User: The target here is CRISPR-associated endoribonuclease Cas2, and the binder is an 82-residue minibinder. What chemical problem does the site pose? These are the two sequences.
Target: MRNRYIVAYDVSDGKRLRRVFKKMNGFGDALQYSVFACDLSSKERVLMEEALTEIINLKEDRVIIIDIGPVEGRGGGVMRTLGRQTSPREREALVV
Starting binder: QEEEEEEEEDEYTFEFEPGSGENPELYELMKEHGVTRMTFTKKGPFIEITLPLGPDVTSDDAIEFLAKAFKALKEAYDELEQ

Predicted starting complex, target first:
């Protein structure tokens, strides 16, 4: 079971910031500056937190993780489509 | 040496409800986006926020809510730290 998370971070050091950005691309997709959308299982959520903890400064940096609920109940079914016809499954997989 | 043992309050929950009156801009944004409450849990450098969004709320709507509400959310979090 996967939930969708919005992960926003405030990292004060440029080198740590770049490392966090690179790491987060392994868990999700950037939505805007320092904000990612991640579809994660409970285990993947824990792995993400552990990976971030190894990079960030626990006293200077902050990570906000927002659980917006199960992907199947919400996020997977509402997407804009361009050029699609009747292929409900293919429409956005390639446009990204 | 451990006042902490009962202080696992380092992980505590705070809820917002529409109409609480403390943050009118946040309250209105919650109504616009179908958010009936939010919970905040702090775990060290991590702030976990649970948004029990309605079934018709899209990921884009949630992101828009968060972008508009970010300042109010931070202010609410800062009040928890006091």
């Amino acid at each position: 079971m996967r939930n969708r998370y919005i992960v926003a971070y405030d990292v004060s050091d440029g080198k740590r910031l770049r490392r966090v950005f690179k790491k987060m691309n392994g868990f999700g997709d950037a939505l805007q500056y320092s904000v990612f959308a991640c579809d994660l299982s409970s285990k993947e959520r824990v792995l993400m937190e552990e990976a971030l903890t190894e990079i960030i400064n626990l006293k200077e940096d902050r990570v906000i993780i927002i659980d917006i609920g199960p992907v199947e109940g919400r996020g997977g079914g509402v997407m804009r489509t361009l050029g699609r016809q009747t292929s409900p499954r293919e429409r956005e997989a390639l446009v990204v | 040496q451990e006042e902490e043992e009962e202080e696992e309050e380092d992980e505590y929950t705070f809820e917002f409800e529409p109409g609480s009156g403390e943050n009118p801009e946040l309250y209105e944004l919650m109504k616009e986006h179908g958010v009936t409450r939010m919970t905040f849990t702090k775990k060290g450098p991590f702030i976990e926020i649970t948004l029990p969004l309605g079934p018709d709320v899209t990921s884009d709507d949630a992101i828009e809510f968060l972008a508009k509400a970010f300042k109010a959310l931070k202010e609410a979090y800062d009040e928890l730290e006091q």

Advisor: The site mixes a greasy strand with scattered charge. The target's strand from Arg62 to Ile68 offers backbone groups that need hydrogen-bonding partners and isoleucines that need covering, while Arg45, Glu49, Arg62 and Arg74 sit around it. In the starting binder, strand 3 (Phe46 to Leu53) pairs with that strand. Helix 2 lays Ala62, Ile63, Leu66 and Phe70 over nonpolar target residues, and Glu48 forms a salt bridge with the target's Arg45. No assay stands behind any of this: structures and binding effects alike are a model's predictions. The starting binder is the first reference.

User: Evaluate Ala62Glu/Tyr77Pro, both on helix 2: better binder, worse binder, or equivalent?

Advisor: Worse binder, by prediction, so the reference stays. Ala62 rests against the target's Ile68 and Tyr77 against its Arg62. The model finds no placement of the variant it trusts, so the new contacts can't be read. A likely reason is that glutamate brings charge to a greasy contact while proline tends to break a helix; the two effects can't be separated.

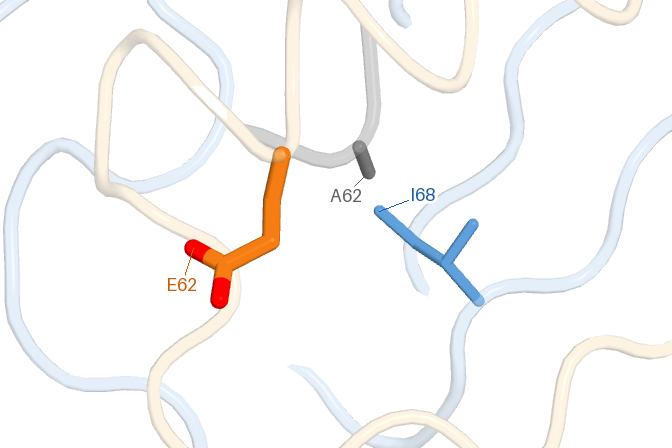
Ala62Glu beside the target's Ile68, with the old side chain gray, the new one orange and target residues blue. In every panel, a dashed line is a polar contact in that particular model; only those that persist from model to model count as bonds in the text.

User: Would Phe40Leu/Pro45Ala be considered an affinity-maturing change? Phe40 is on strand 2, Pro45 in the loop before strand 3.

Advisor: No, it is predicted to erode affinity, and the reference is unchanged. Phe40 has no steady contact with the target. Pro45 covers the target's Ile56 and Leu58, and its backbone hydrogen-bonds with that of Val63. The docking of the variant is uncertain, but alanine is smaller than proline and probably covers less. Phe40Leu may contribute too, in a way the contacts don't show.

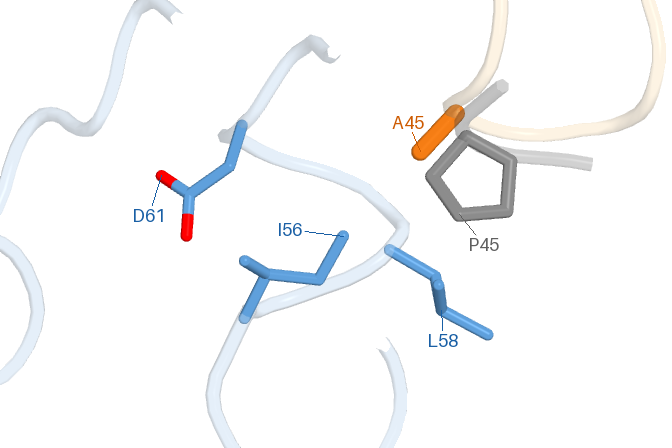
Pro45Ala near the target's Ile56, Leu58 and Asp61.

User: How would you describe the impact of Lys43Asn/Phe46Asn/Thr50Arg on binding? The first is on strand 2, the others on strand 3.

Advisor: Negative, most likely; the reference stands. Phe46 is the main contact of the three, lying over the target's Glu49, Leu52, Val63 and Ile65. Lys43 only grazes Glu49, and Thr50 only grazes Asp67. The model can't place this variant reliably. Asparagine is polar and smaller than phenylalanine, so lost greasy cover at 46 is a plausible cause, though three changes came together.

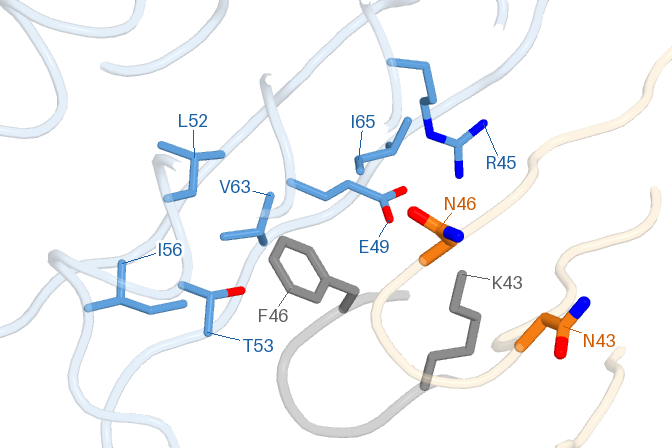
Phe46Asn and Lys43Asn laid onto the earlier pose, with the target's Arg45, Glu49, Leu52, Thr53, Ile56, Val63 and Ile65.

User: Which direction does the affinity for the target move with Gly54Trp/Tyr77Asp? Gly54 is in the loop after strand 3.

Advisor: Downward, the model expects, and the reference is kept. Gly54 uses its backbone to hydrogen-bond to the target's Arg74, and Tyr77 lies against Arg62. Aspartate could in principle attract Arg62, but no dependable pose shows it doing so. One possible reason is that bulky tryptophan disturbs a tight loop; the design can't say which change matters more.

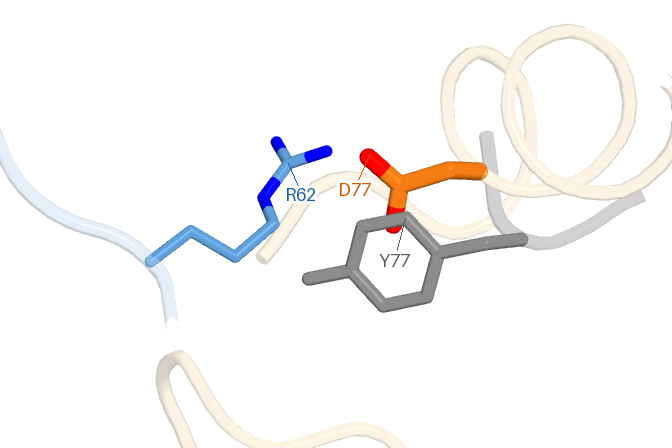
Tyr77Asp laid onto the earlier pose, beside the target's Arg62.

User: With respect to the target, does the Phe46Thr/Ala62Tyr/Leu66Phe variant bind more tightly than the reference?

Advisor: No; binding is predicted to be weaker, and the reference holds. Phe46 gives up its broad ring for a small, partly polar side chain. On helix 2, Ala62 touches the target's Ile68, and Leu66 touches Ile6 and Ile66; both changes there add bulk. With no trustworthy pose, the likeliest reading is a poorer fit, from too little at 46, too much on the helix, or both.

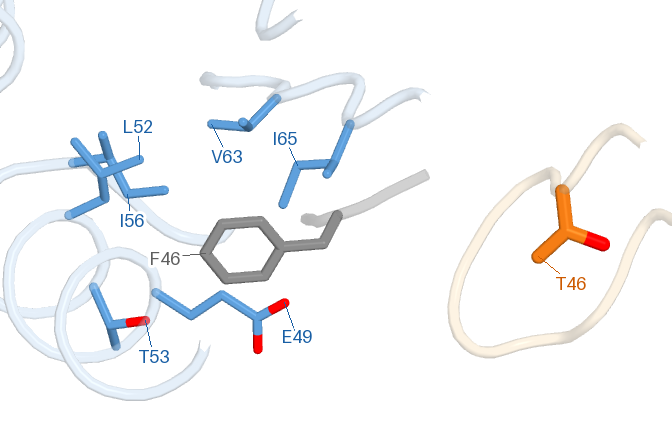
Phe46Thr laid onto the earlier pose, with the target's Glu49, Leu52, Thr53, Ile56, Val63 and Ile65.

User: Evaluate Phe46His/Ile49Tyr/Phe70Pro: better, worse, or equivalent? These sit on strand 3, strand 3 and helix 2.

Advisor: Worse binder, the model predicts, so nothing is carried forward. Ile49 covers the target's Ile64 and Ile66 while its backbone pairs with Ile65 and Asp67. Phe70 reaches Ile64, and Phe46 holds its usual patch. The complex can't be modelled with confidence. Histidine is more polar than phenylalanine and proline is a poor helix residue, so several greasy contacts are probably at risk at once.

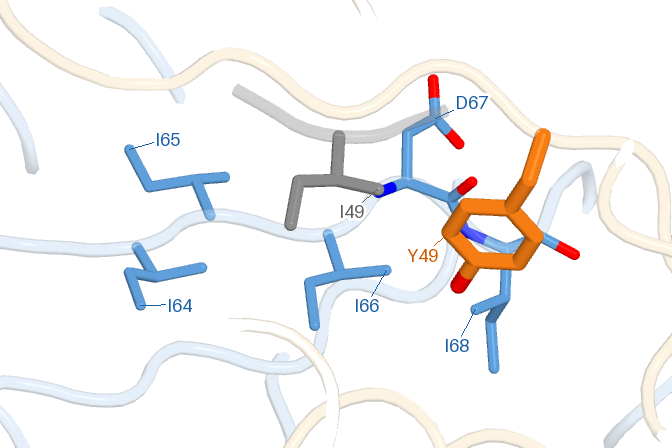
Ile49Tyr laid onto the earlier pose, with the target's Ile64, Ile65, Ile66, Asp67 and Ile68.

User: Would Phe46Asp/Gly54Asp/Lys74Asn be considered an affinity-maturing change? Lys74 is on helix 2.

Advisor: No, it is expected to erode affinity; the reference remains the start. Lys74 sits near the target's Arg62, an unfavorable pairing of like charges that asparagine would remove. Any such relief doesn't rescue the design. Aspartate at 46 would put a negative charge where the ring meets nonpolar residues and the target's Glu49, which probably hurts, but the pose is unsettled and Gly54Asp may share the blame.

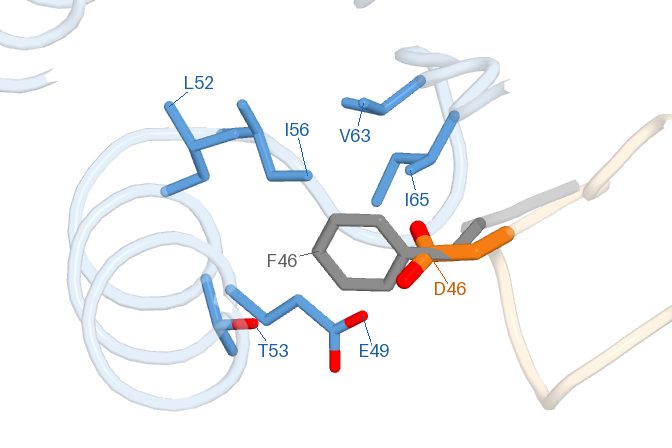
Phe46Asp laid onto the earlier pose, with the target's Glu49, Leu52, Thr53, Ile56, Val63 and Ile65.

User: How would you describe the impact of Phe46Tyr/Leu51Met, both on strand 3, on binding?

Advisor: Negative, most likely, and the reference doesn't move. These are gentle swaps: tyrosine keeps the aromatic ring and adds a hydroxyl, and methionine stays nonpolar. Leu51 covers the target's Ile66 and pairs through its backbone with Asp67. Perhaps the hydroxyl is unwelcome in a greasy patch, but the model offers no firm pose to confirm that, nor to separate the two changes.

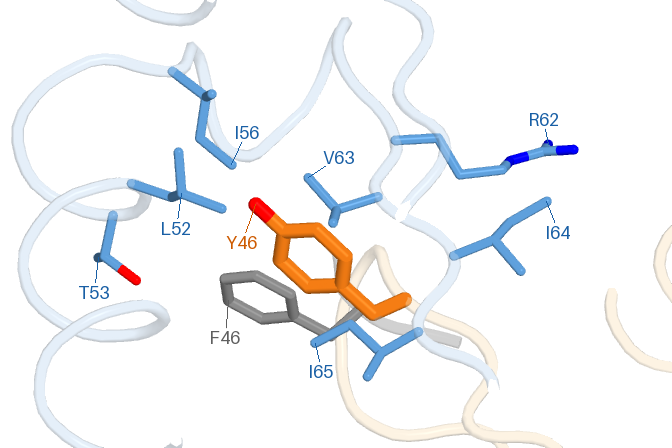
Phe46Tyr laid onto the earlier pose, with the target's Leu52, Thr53, Ile56, Arg62, Val63, Ile64 and Ile65.

User: Which direction does affinity move with Ile47Asp/Thr58Leu/Phe70Ile? Ile47 is on strand 3, Thr58 in the loop before helix 2.

Advisor: Downward, by prediction; the reference is retained. Ile47 lies against the target's Arg62 and Ile64, with backbone hydrogen bonds to Val63 and Ile65. Thr58 has no steady contact, and Phe70 touches Ile64. Aspartate might be drawn to Arg62, yet it would also set a charge beside Ile64, a plausible cost. The variant's contacts are too uncertain to read, and the other changes may matter.

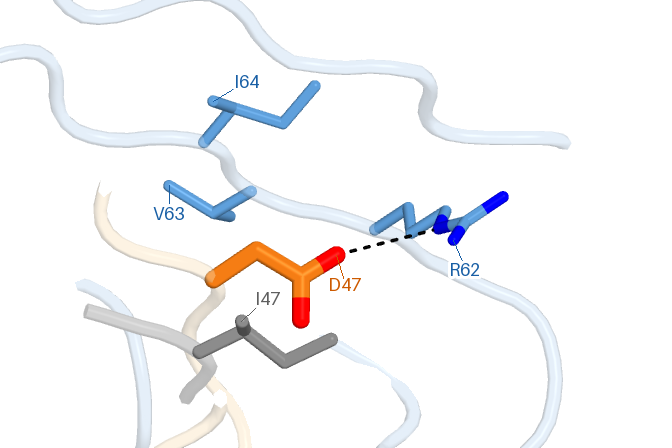
Ile47Asp near the target's Arg62, Val63 and Ile64.

User: Does Ile49Tyr/Ser59Leu bind the target more tightly than the reference? Ser59 is on helix 2.

Advisor: No; weaker binding is predicted, and the reference stays put. Ser59 hydrogen-bonds to the target's Arg4, which leucine's side chain can't do. Ile49 fits over Ile64 and Ile66, where tyrosine is larger and more polar. Either loss could explain the result, but no convincing pose emerges to decide between them.

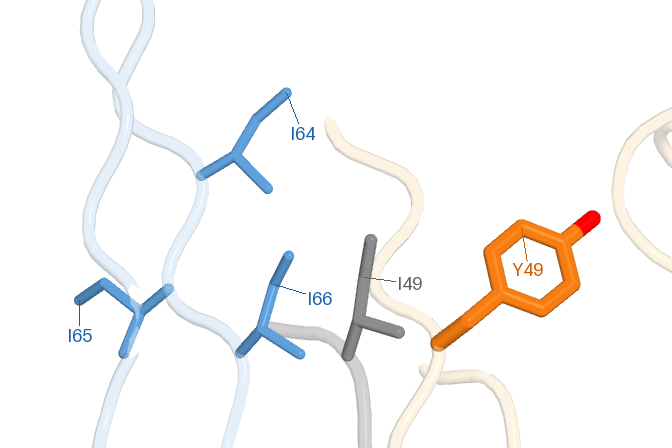
Ile49Tyr laid onto the earlier pose, with the target's Ile64, Ile65 and Ile66.

User: Evaluate Ile47Leu/Lys74Trp, on strand 3 and helix 2: better, worse, or equivalent?

Advisor: Better binder, by a large predicted margin, and both changes enter the new reference. Leu47 keeps the backbone pairing with the target's Val63 and Ile65 and still covers Ile64, but lets go of Arg62. Lys74 was a like charge near Arg62; Trp74 now spreads over Ala8, Tyr9, Asp10, Arg62 and Ile64. Phe70 also gains Ala8, Val35 and Ile66. Swapping a repelled charge for a broad aromatic surface is the likely driver, though the pair was not split.

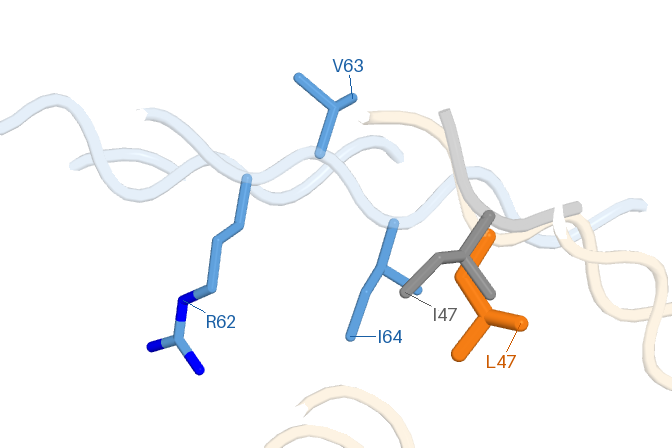
Ile47Leu near the target's Arg62, Val63 and Ile64.

User: Against that new reference, would Leu53Tyr/Asp78Thr be affinity-maturing? Leu53 ends strand 3, and Asp78 is on helix 2.

Advisor: No, it is predicted to erode affinity, so the Leu47/Trp74 design remains the reference. Tyr53 still lies against the target's Arg74, as Leu53 did. Asp78 forms a salt bridge with Arg62; Thr78 keeps only a hydrogen bond. Losing that charge pairing is a reasonable explanation. Lys43 also comes close to the target's Arg45, a like charge.

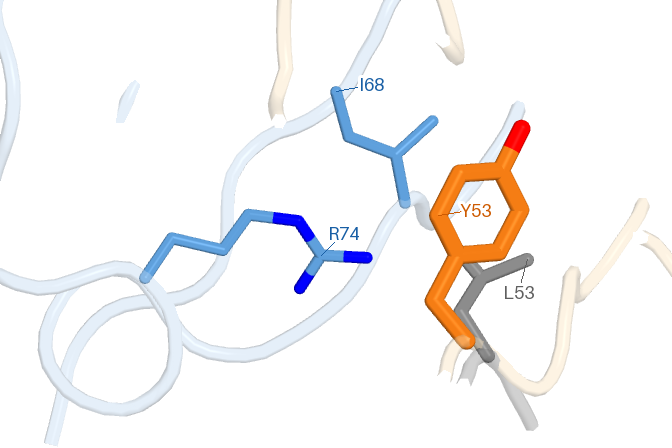
Leu53Tyr near the target's Ile68 and Arg74.

User: How would you describe the impact of Lys43Arg/Pro52Glu/Phe70Tyr on binding? They sit on strand 2, strand 3 and helix 2.

Advisor: Positive, most likely, and all three join the reference. Arg43 keeps the salt bridge that Lys43 makes with the target's Glu49, though it also nears Arg45. Residue 52 has no steady contact before or after. Tyr70 keeps Val35 but drops Ala8 and Ile66, while Leu51 picks up Ile68. The contacts don't clearly account for the gain, and no single change can claim it.

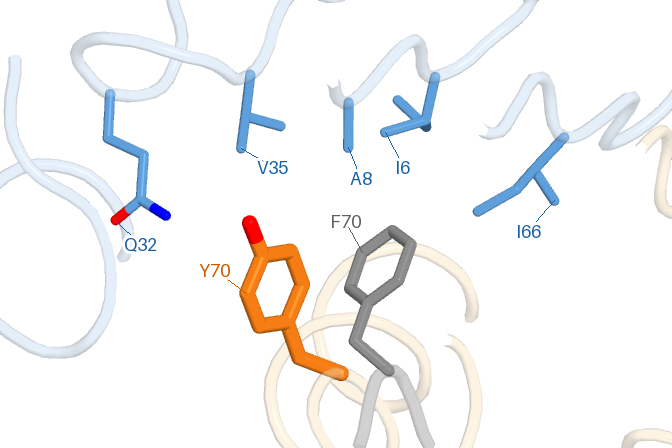
Phe70Tyr near the target's Ile6, Ala8, Gln32, Val35 and Ile66.

User: Which direction does affinity move with Pro45Lys/Pro55Ala/Asp60Asn? The first two are in loops, the last on helix 2.

Advisor: Downward, the model predicts; the reference keeps its five changes from the start. Lys45 holds the backbone pairing with the target's Val63 and still covers Leu58, but loses Ile56. Pro55 gives up a marginal touch on Arg74, and Asn60 gains only a marginal one on Gln85. Trading a compact nonpolar residue for a charged, flexible one probably costs cover, though the other two changes can't be excluded.

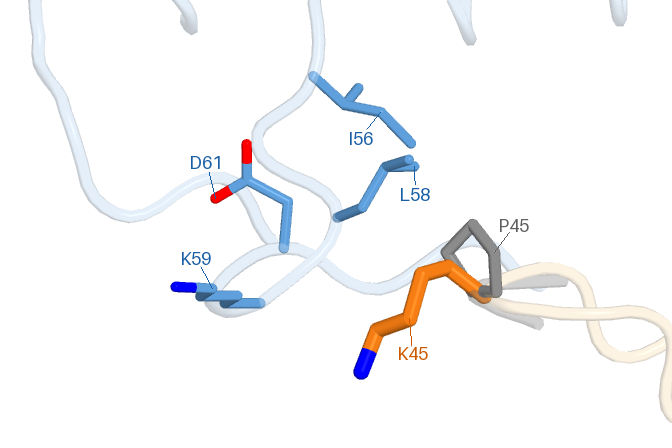
Pro45Lys near the target's Ile56, Leu58, Lys59 and Asp61.

User: Does Gln1Lys/Phe46Trp bind more tightly than the reference? Gln1 is at the loose N-terminus.

Advisor: No; binding is predicted to be weaker, and the reference survives. Residue 1 has no steady contact either way. Trp46 meets the same target residues as Phe46: Glu49, Leu52, Val63 and Ile65. The contact list therefore doesn't explain the drop; tryptophan's extra size may simply fit less well.

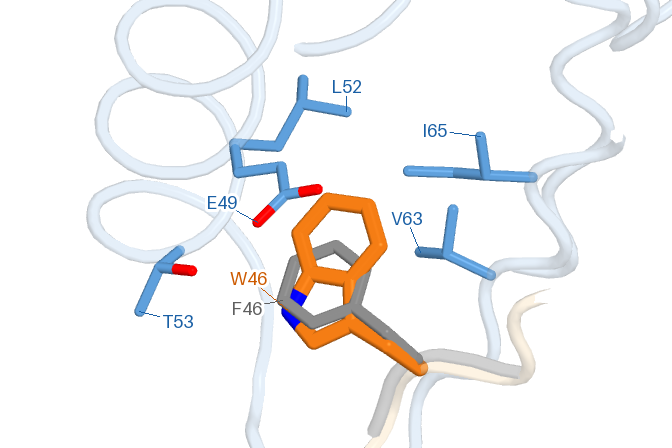
Phe46Trp near the target's Glu49, Leu52, Thr53, Val63 and Ile65.

User: Evaluate Ile49Val/Leu53His, both on strand 3: better, worse, or equivalent?

Advisor: Worse binder, by prediction, so the reference is untouched. Val49 keeps its backbone pairing with the target's Ile65 and Asp67 and still covers Ile66, but loses Ile64. His53 leaves Arg74 for a faint touch on Ile68. The whole pose shifts, and Gly54 loses its backbone hydrogen bond to Arg74. Valine's smaller side chain likely covers less, but the histidine may be what moves the binder.

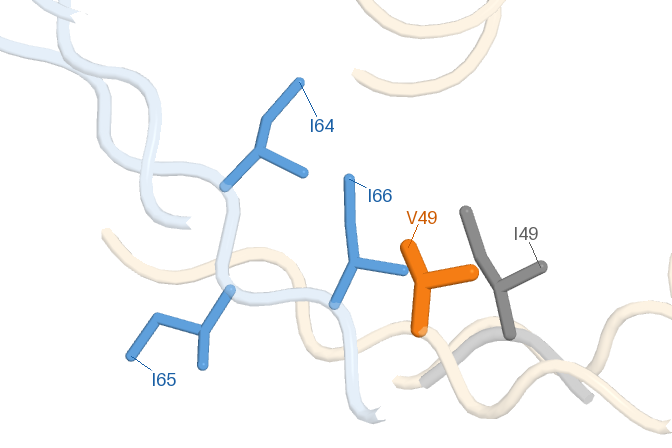
Ile49Val, with the old binder laid onto the new pose, near the target's Ile64, Ile65 and Ile66.

User: Which design ends up best, and what does this target want from a binder?

Advisor: The best is the reference carrying Ile47Leu, Lys74Trp, Lys43Arg, Pro52Glu and Phe70Tyr, predicted to bind far better than the start.
Final binder: QEEEEEEEEDEYTFEFEPGSGENPELYELMKEHGVTRMTFTKRGPFLEITLELGPDVTSDDAIEFLAKAYKALWEAYDELEQ

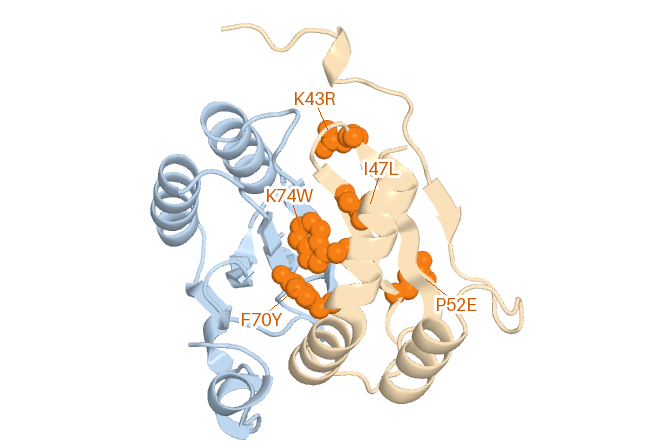
The whole final complex, target pale blue and binder pale orange, with side chains that differ from the start as orange spheres.

The predictions favor a nonpolar strand 3 paired with the target's Arg62–Ile68 strand. Keep phenylalanine at 46: polar, charged, smaller and larger aromatic replacements all sit in weaker designs, though always with partner changes. Keep isoleucine at 49, where tyrosine and valine both appear in losing sets. Leucine suits 47; aspartate is a risk. Compact proline at 45 looks better than alanine or lysine.

On helix 2, a broad aromatic at 74 looks most valuable, covering Ala8 through Asp10 and Arg62. Tyrosine is accepted at 70, while proline and isoleucine appear only in weaker designs. Small alanine at 62 and tyrosine at 77 are worth keeping.

Charge belongs where it finds an opposite: Arg43 with the target's Glu49, Glu48 with Arg45, Asp78 with Arg62. Avoid charges against the isoleucines, proline within the helix, and changes to Gly54, whose backbone meets Arg74. Since most changes were modelled in groups, these are leanings to test one at a time, not rules.